# A nanobody against an oxidoreductase-like domain-containing protein

The surface this nanobody covers is largely helical, with a hydrophobic patch bordered by acidic and basic side chains. It belongs to an oxidoreductase-like domain-containing protein from Gammaproteobacteria. The structures and outcomes described here are computed predictions, plausible but untested by experiment.

Target sequence: MSIKPDRITAMQQIIDAVKAEFPLYQQDTFTCGPDNSCVGCPKKLMDLVDTELQYWQHQLDRGIAPGFDDLNQFGKMCKNVRRALVRNNRITA

Starting nanobody: QLQLVESGGGLVQAGGSMRLSCAASRNIRYFVMGWHRQAPGKQRELVAKIYRGDPDYADSVKGRFTISRDNTKNTVYLQMNSLKVEDTAVYYCAAEGEIFGNRYWGQGTQVTVSS

Predicted starting complex, target first:
Amino acid sequence: MSIKPDRITAMQQIIDAVKAEFPLYQQDTFTCGPDNSCVGCPKKLMDLVDTELQYWQHQLDRGIAPGFDDLNQFGKMCKNVRRALVRNNRITA
Amino acid sequence: QLQLVESGGGLVQAGGSMRLSCAASRNIRYFVMGWHRQAPGKQRELVAKIYRGDPDYADSVKGRFTISRDNTKNTVYLQMNSLKVEDTAVYYCAAEGEIFGNRYWGQGTQVTVSS
Repeated sequence: MSIKPDRITAMQQIIDAVKAEFPLYQQDTFTCGPDNSCVGCPKKLMDLVDTELQYWQHQLDRGIAPGFDDLNQFGKMCKNVRRALVRNNRITA
Repeated sequence: QLQLVESGGGLVQAGGSMRLSCAASRNIRYFVMGWHRQAPGKQRELVAKIYRGDPDYADSVKGRFTISRDNTKNTVYLQMNSLKVEDTAVYYCAAEGEIFGNRYWGQGTQVTVSS
């Protein structure tokens, strides 16, 4: 509806959405498979997302704009992780 | 995950006023926030919505209801004036994010307008 946001605002929107909608800080109830090596483990996915989120938040705090490739990659990663969380019944679709 | 909690509902006489509040557990500055209502036997309907500072209203409440937000408190308000019996409903706070396309609902608060 509004004017397309600049790259800093666009990344902040993704960060805010992830903080609001992902169970980043309620990982204690997550369990990985018996070998603790599952790549799609919700706990490891939340750790990955949180790490990338903190990196970009620090860049934005310093006034450093992400590139369009950075926005696409982070956005895609978050959407893929969300799909995995829905599949594992960690959040609703 | 984002949680919404409504408050402020209750019984009020027709012609009266009431203010609803919706507290959000996370930053909502980039969410479309709104109020919906559901009267018995009817479908849930949009009453008002606001994105940043740009409100929009259902025709049935224009001029009587005002939606506003306080981003420092992560809270959205619905000021309802000149209430009518037909405004009786359960009022729900809603948040909609554009990034993932999800909508979140509060538990609802009953508003009853007596004649």

Residues are numbered sequentially along each chain, without an antibody numbering scheme. At the start, the binder's CDR1 loop lies along the target helix bearing Asp16 and Ala20, CDR2 touches target Gln13, and CDR3 reaches across to a second helix bearing Cys78 and Arg82. Each variant is made from the best design so far and compared with it.

## N102Q

Asn102, in the binder's CDR3, hydrogen-bonds to target Glu21 and Arg82. The predicted verdict on N102Q is reduced binding, so asparagine stays. The variant has no reliable placement on the target. Glutamine offers the same amide one methylene farther out, which suggests that the extra length fits poorly between these partners.

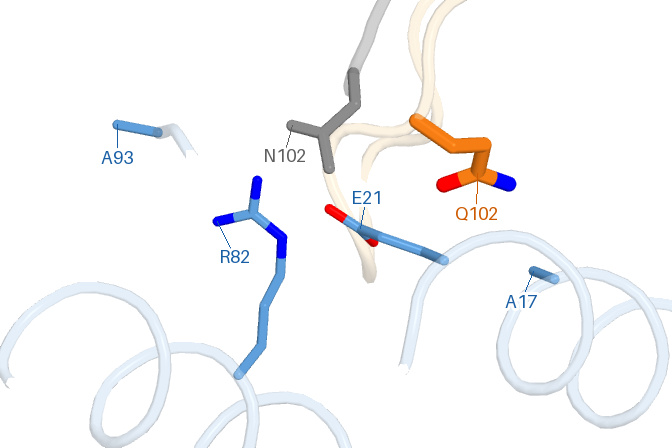
N102Q near target Glu21 and Arg82, with the old side chain in gray, the new one in orange and target residues in blue. Only one of the repeated predictions is pictured each time, with dashes for its possible hydrogen bonds; only those that persist from model to model count as bonds in the text.

## R29H

Arg29, in CDR1, forms a salt bridge with target Asp16. With R29H on the binder, predicted binding is down against the best design so far, and the substitution is dropped. The histidine's contacts are uncertain, but being shorter and mostly uncharged at neutral pH, it is probably a poorer partner for the carboxylate.

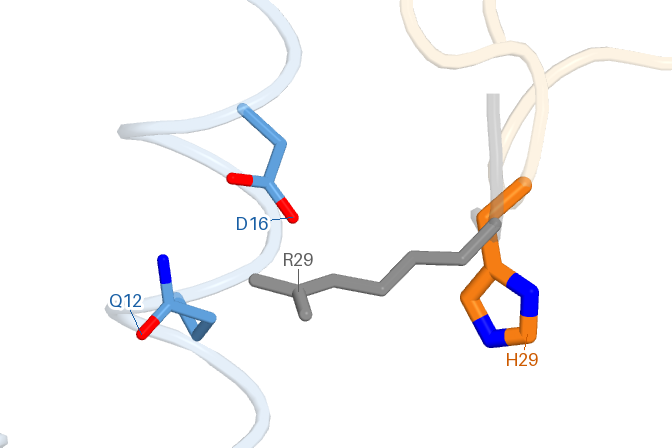
R29H beside target Gln12 and Asp16.

## G97A

Gly97, in CDR3, makes no consistent contact with the target. Were the binder to take on G97A, the expected result would be an improvement in binding, and the substitution is carried forward.

The new methyl group rests against target Ala17 and Glu21, and the binder shifts. Its Arg26 gains a hydrogen bond to the backbone of target Ala20, and its Tyr30 settles against Lys19 and Ala20. In exchange, binder Leu2 loses its packing and backbone hydrogen bond with Ala20, and binder Gln1 no longer leans on Glu21. Alanine may fill a small gap or stiffen the loop, although the wider rearrangement could also contribute.

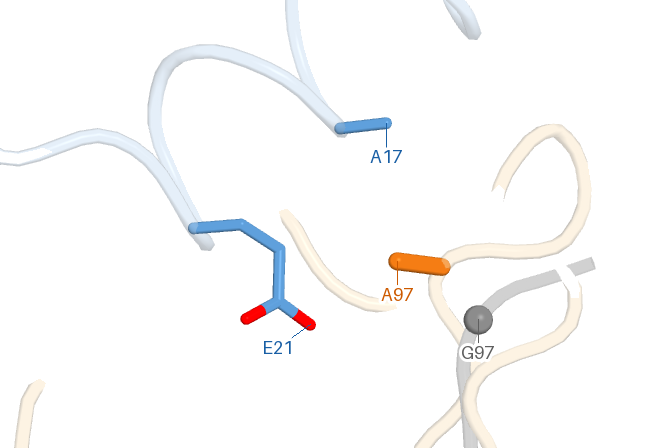
G97A with target Ala17 and Glu21.

## R52L in the G97A design

Arg52, in CDR2, now lies against target Gln12 and forms a salt bridge with Asp16. Per the model, R52L probably lowers affinity for the target sharply, so arginine is retained. No dependable binding arrangement emerges. Leucine can offer hydrocarbon packing but cannot pair with an acid, making the missing charge a likely cause.

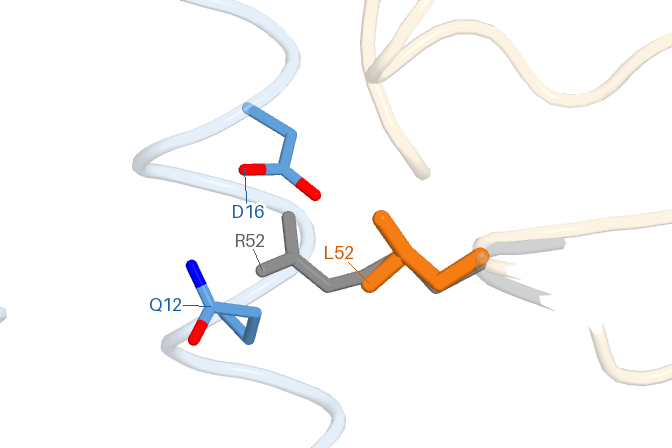
R52L overlaid on the earlier design's pose, with target Gln12 and Asp16.

## N102S

Binder Asn102 still hydrogen-bonds to target Glu21 and Arg82. The N102S substitution is predicted to boost affinity, and it joins G97A in the best design so far.

Serine keeps both hydrogen bonds, while binder Phe100 and Tyr104 lose their packing against Glu21. These contacts alone do not explain the gain. Taken with the glutamine result, it suggests that a compact polar group reaches the two charged partners with less crowding.

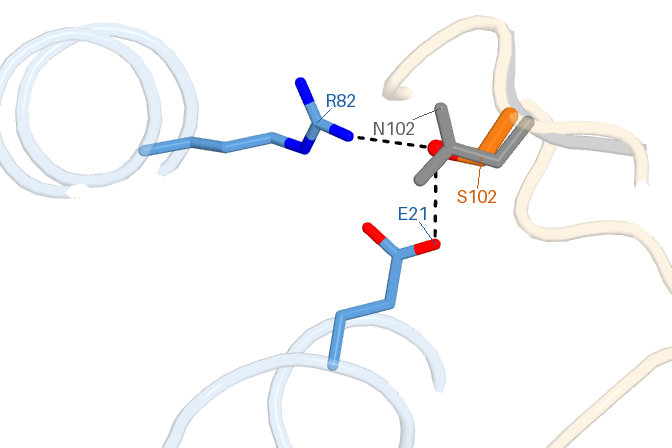
N102S with target Glu21 and Arg82.

## F100L

Phe100, in CDR3, nestles among target Ala17, Val18, Phe22, Cys78, Lys79 and Arg82. The computed verdict on F100L is greatly reduced binding, and phenylalanine stays. The model cannot place this variant with confidence. Leucine is also hydrophobic, but its smaller, branched side chain probably fails to fill the space that a flat ring occupies between the helices.

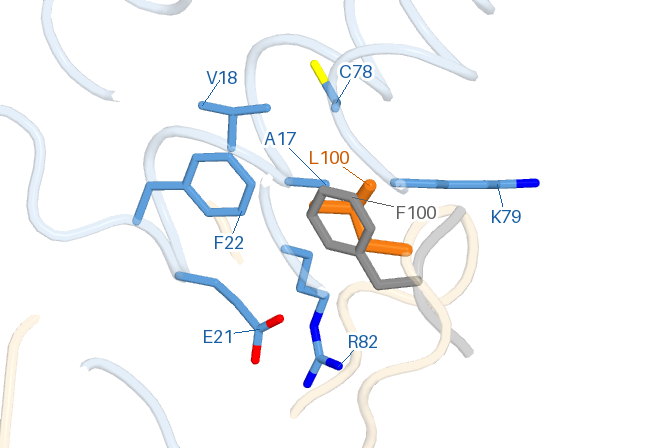
F100L among target Ala17, Val18, Phe22, Cys78, Lys79 and Arg82.

## R52L in the G97A/N102S design

With Ser102 in place, binder Arg52 still touches target Gln12 and pairs with Asp16. R52L on this binder sends predicted binding far below the best design so far, and it is set aside. The bound position is again uncertain. Serine in CDR3 apparently cannot make up for removing a salt bridge from CDR2.

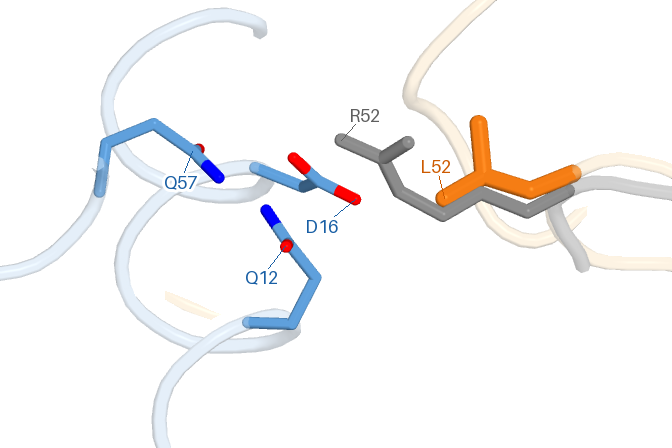
R52L superimposed on the earlier design's pose, with target Gln12, Asp16 and Gln57.

## I99R

Ile99, in CDR3, sits at this stage against target Ile14, Gly75 and Lys79. Were the binder to take on I99R, the modelled result would be a large loss of binding, so isoleucine remains. No trustworthy contacts can be assigned to the arginine. It would bring a charged group onto a mostly nonpolar surface and close to the positive Lys79, and either could be costly.

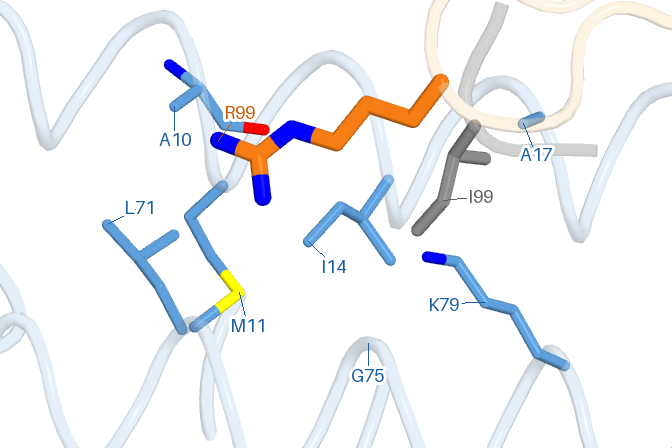
I99R laid onto the earlier design's pose, with target residues including Ile14, Gly75 and Lys79.

## S102D

The hydroxyl of binder Ser102 hydrogen-bonds to target Glu21 and Arg82. Per the model, S102D probably lowers affinity a great deal, and serine is kept. The variant finds no well-defined position. Aspartate might attract Arg82, but it cannot ordinarily donate a hydrogen bond to Glu21, and repulsion between the two acids plausibly dominates.

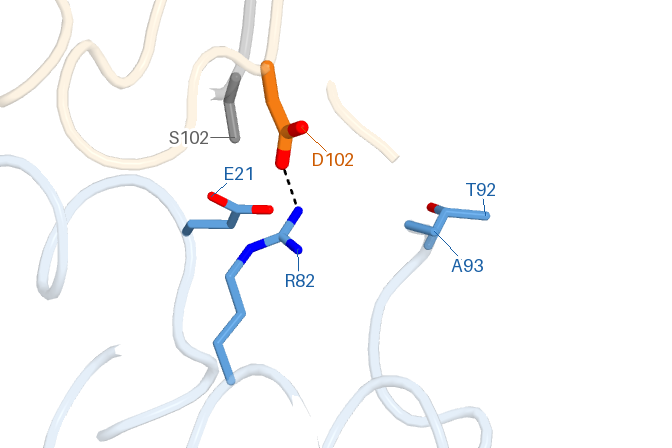
S102D near target Glu21, Arg82, Thr92 and Ala93.

## A97E

Binder Ala97 tucks its methyl group against target Ala17 and Glu21. The A97E substitution is predicted to compromise affinity severely and is not adopted. The resulting complex is too uncertain to interpret. A space that suits a methyl group is probably too tight for glutamate, which would also bring negative charge next to Glu21.

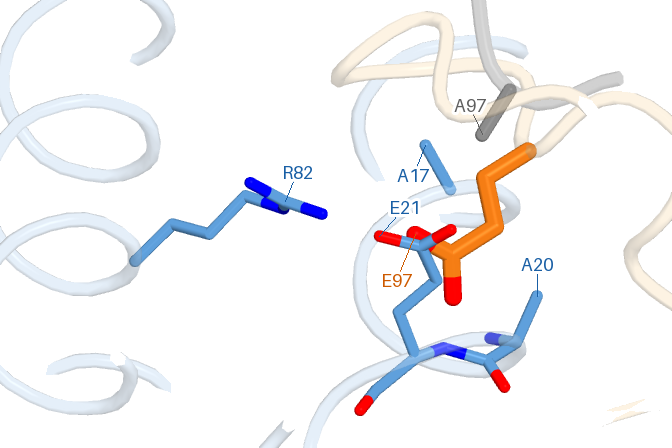
A97E overlaid on the earlier design's pose, with target Ala17, Ala20, Glu21 and Arg82.

## S102T

Binder Ser102 links target Glu21 and Arg82 through its hydroxyl, a group that threonine shares. The predicted verdict on S102T is essentially unchanged binding, and the best design so far keeps serine.

Threonine hydrogen-bonds to Glu21 and presses against it, but the bond to Arg82 disappears, as does the one from binder Tyr104 to Glu21. The added packing may offset these losses, or those bonds may contribute little.

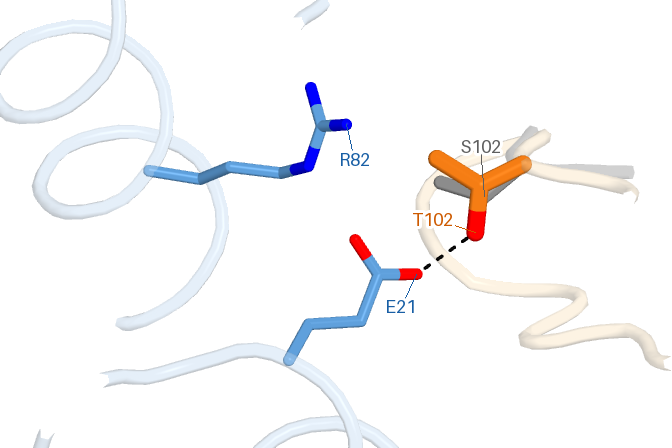
S102T beside target Glu21 and Arg82.

## F100H

The ring of binder Phe100 spans target Ala17, Val18 and Phe22 on one side and Cys78, Lys79 and Arg82 on the other. With F100H on the binder, computed binding is down steeply, so phenylalanine is retained. No convincing complex is found. Histidine is aromatic but smaller and more polar. Together with the leucine result, this suggests that the site needs both a broad ring and a hydrophobic one.

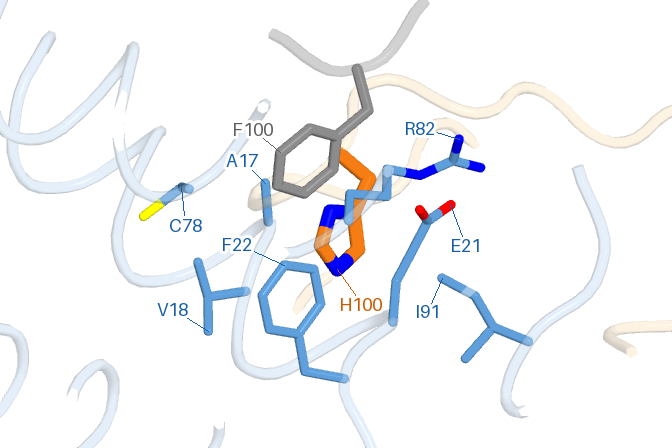
F100H laid onto the earlier design's pose, with target residues including Val18, Phe22, Cys78 and Arg82.

## I99Y

Binder Ile99 contacts target Ile14, Gly75 and Lys79. Were the binder to take on I99Y, the expected result would be a large improvement in binding, and it is carried forward with G97A and N102S.

Tyrosine touches the same three residues. Elsewhere, binder Tyr104 regains its packing against Glu21, while binder Tyr51 loses hydrogen bonds to the backbone of target Gln12 and Gln13. The contacts do not by themselves account for so large a gain. A broad ring may better cover the helix surface left open by Gly75 and lie along the hydrocarbon stem of Lys79, without the charge that arginine brings.

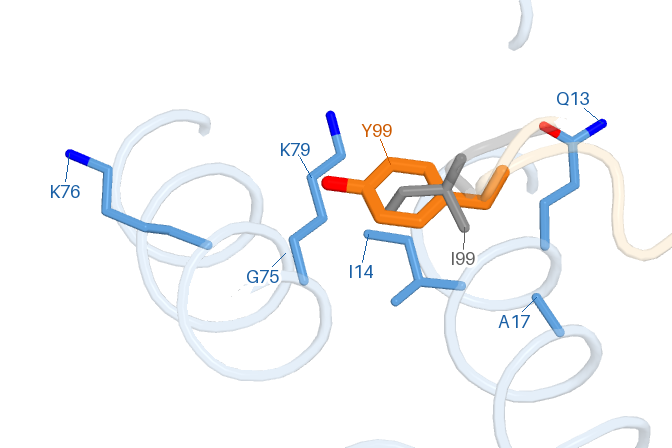
I99Y with target residues including Ile14, Gly75 and Lys79.

## R52L in the G97A/I99Y/N102S design

Binder Arg52 retains its contact with target Gln12 and its salt bridge to Asp16. Per the model, R52L probably lowers affinity greatly here too, and arginine stays. This time the complex can be interpreted, and leucine only grazes Asp16. Similar losses in three backgrounds support the inference that this position needs arginine's reach and positive charge.

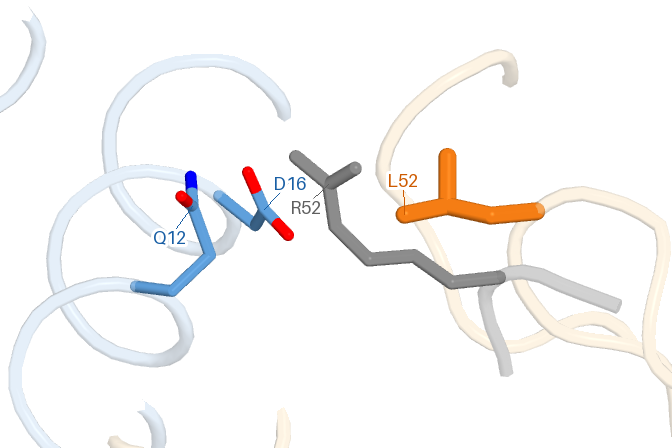
R52L with target Gln12 and Asp16.

## S102R

In the best design so far, binder Ser102 hydrogen-bonds only to target Glu21. The S102R substitution is expected to compromise affinity heavily and is discarded.

Arginine forms a salt bridge with Glu21, but it also presses against target Arg82, bringing two positive charges together. The binder shifts, and its Tyr51 loses packing against Asp16. Repulsion and bulk probably outweigh the new salt bridge. As aspartate also suggests, a charge of either sign meets a like charge here.

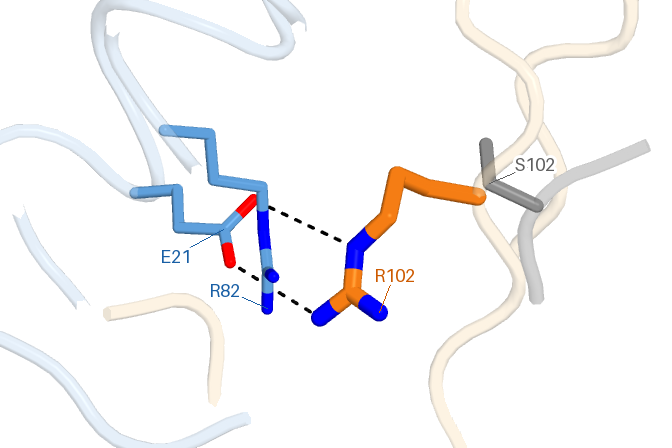
S102R with target Glu21 and Arg82, the old binder laid onto the new pose.

## Y99T

Binder Tyr99 covers target Ile14, Gly75 and Lys79. The modelled verdict on Y99T is reduced binding, so tyrosine remains. Threonine reaches only Ile14, while binder Tyr51 picks up a contact with target Met1. The small side chain gives up the link to the second helix, which probably explains the loss.

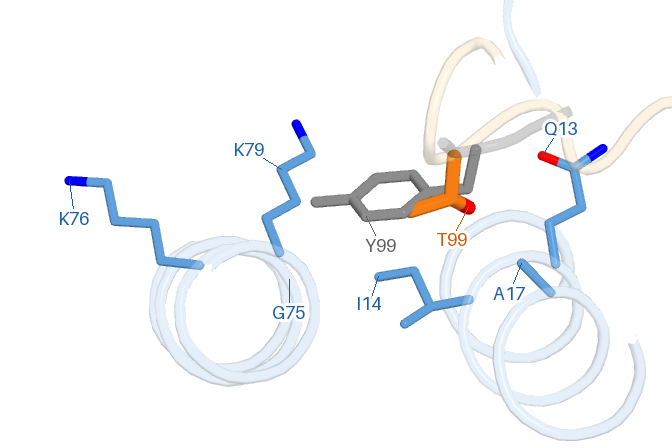
Y99T with target residues including Ile14, Gly75 and Lys79.

## The resulting design

The best design overall carries G97A, I99Y and N102S, all in CDR3. It is predicted to bind far better than the starting nanobody, and its interface is modelled with confidence.

Final sequence: QLQLVESGGGLVQAGGSMRLSCAASRNIRYFVMGWHRQAPGKQRELVAKIYRGDPDYADSVKGRFTISRDNTKNTVYLQMNSLKVEDTAVYYCAAEAEYFGSRYWGQGTQVTVSS

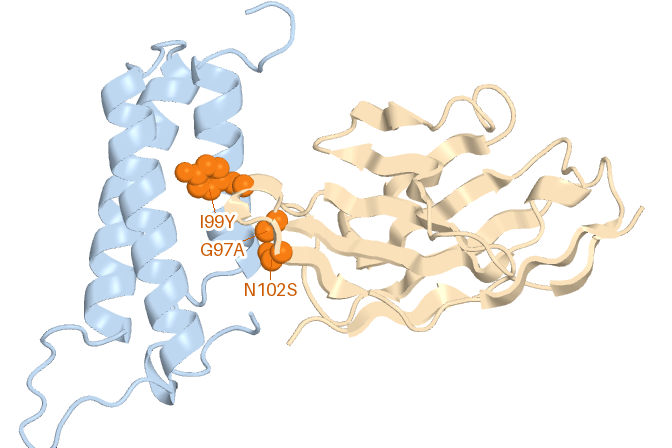
The whole final complex, with the target in pale blue, the binder in pale orange and the G97A, I99Y and N102S side chains as orange spheres.

## What this target wants from a binder

The predictions favor two adjacent aromatic residues in CDR3. Binder Phe100 occupies the hydrophobic site around target Val18, Phe22 and Cys78, where leucine and histidine are both poor replacements. Binder Tyr99 covers Ile14, Gly75 and Lys79, and is preferred to isoleucine, threonine or arginine. In CDR2, the predictions favor keeping Arg52 opposite target Asp16.

Around target Glu21, small neutral side chains fare best: alanine at binder position 97, and serine or threonine as a hydrogen-bond donor at 102. Binder Gln1, Arg26, Tyr30, Phe31, Tyr51 and Tyr104 complete the modelled interface, although no variant tests them.

The changes to avoid, on these predictions, are shrinking either aromatic residue, replacing Arg52 with a nonpolar side chain such as leucine, and putting long or charged side chains at 97 or 102. A charge appears useful when it suits all its neighbors, and a new salt bridge is no assurance of better predicted binding when a like charge lies alongside.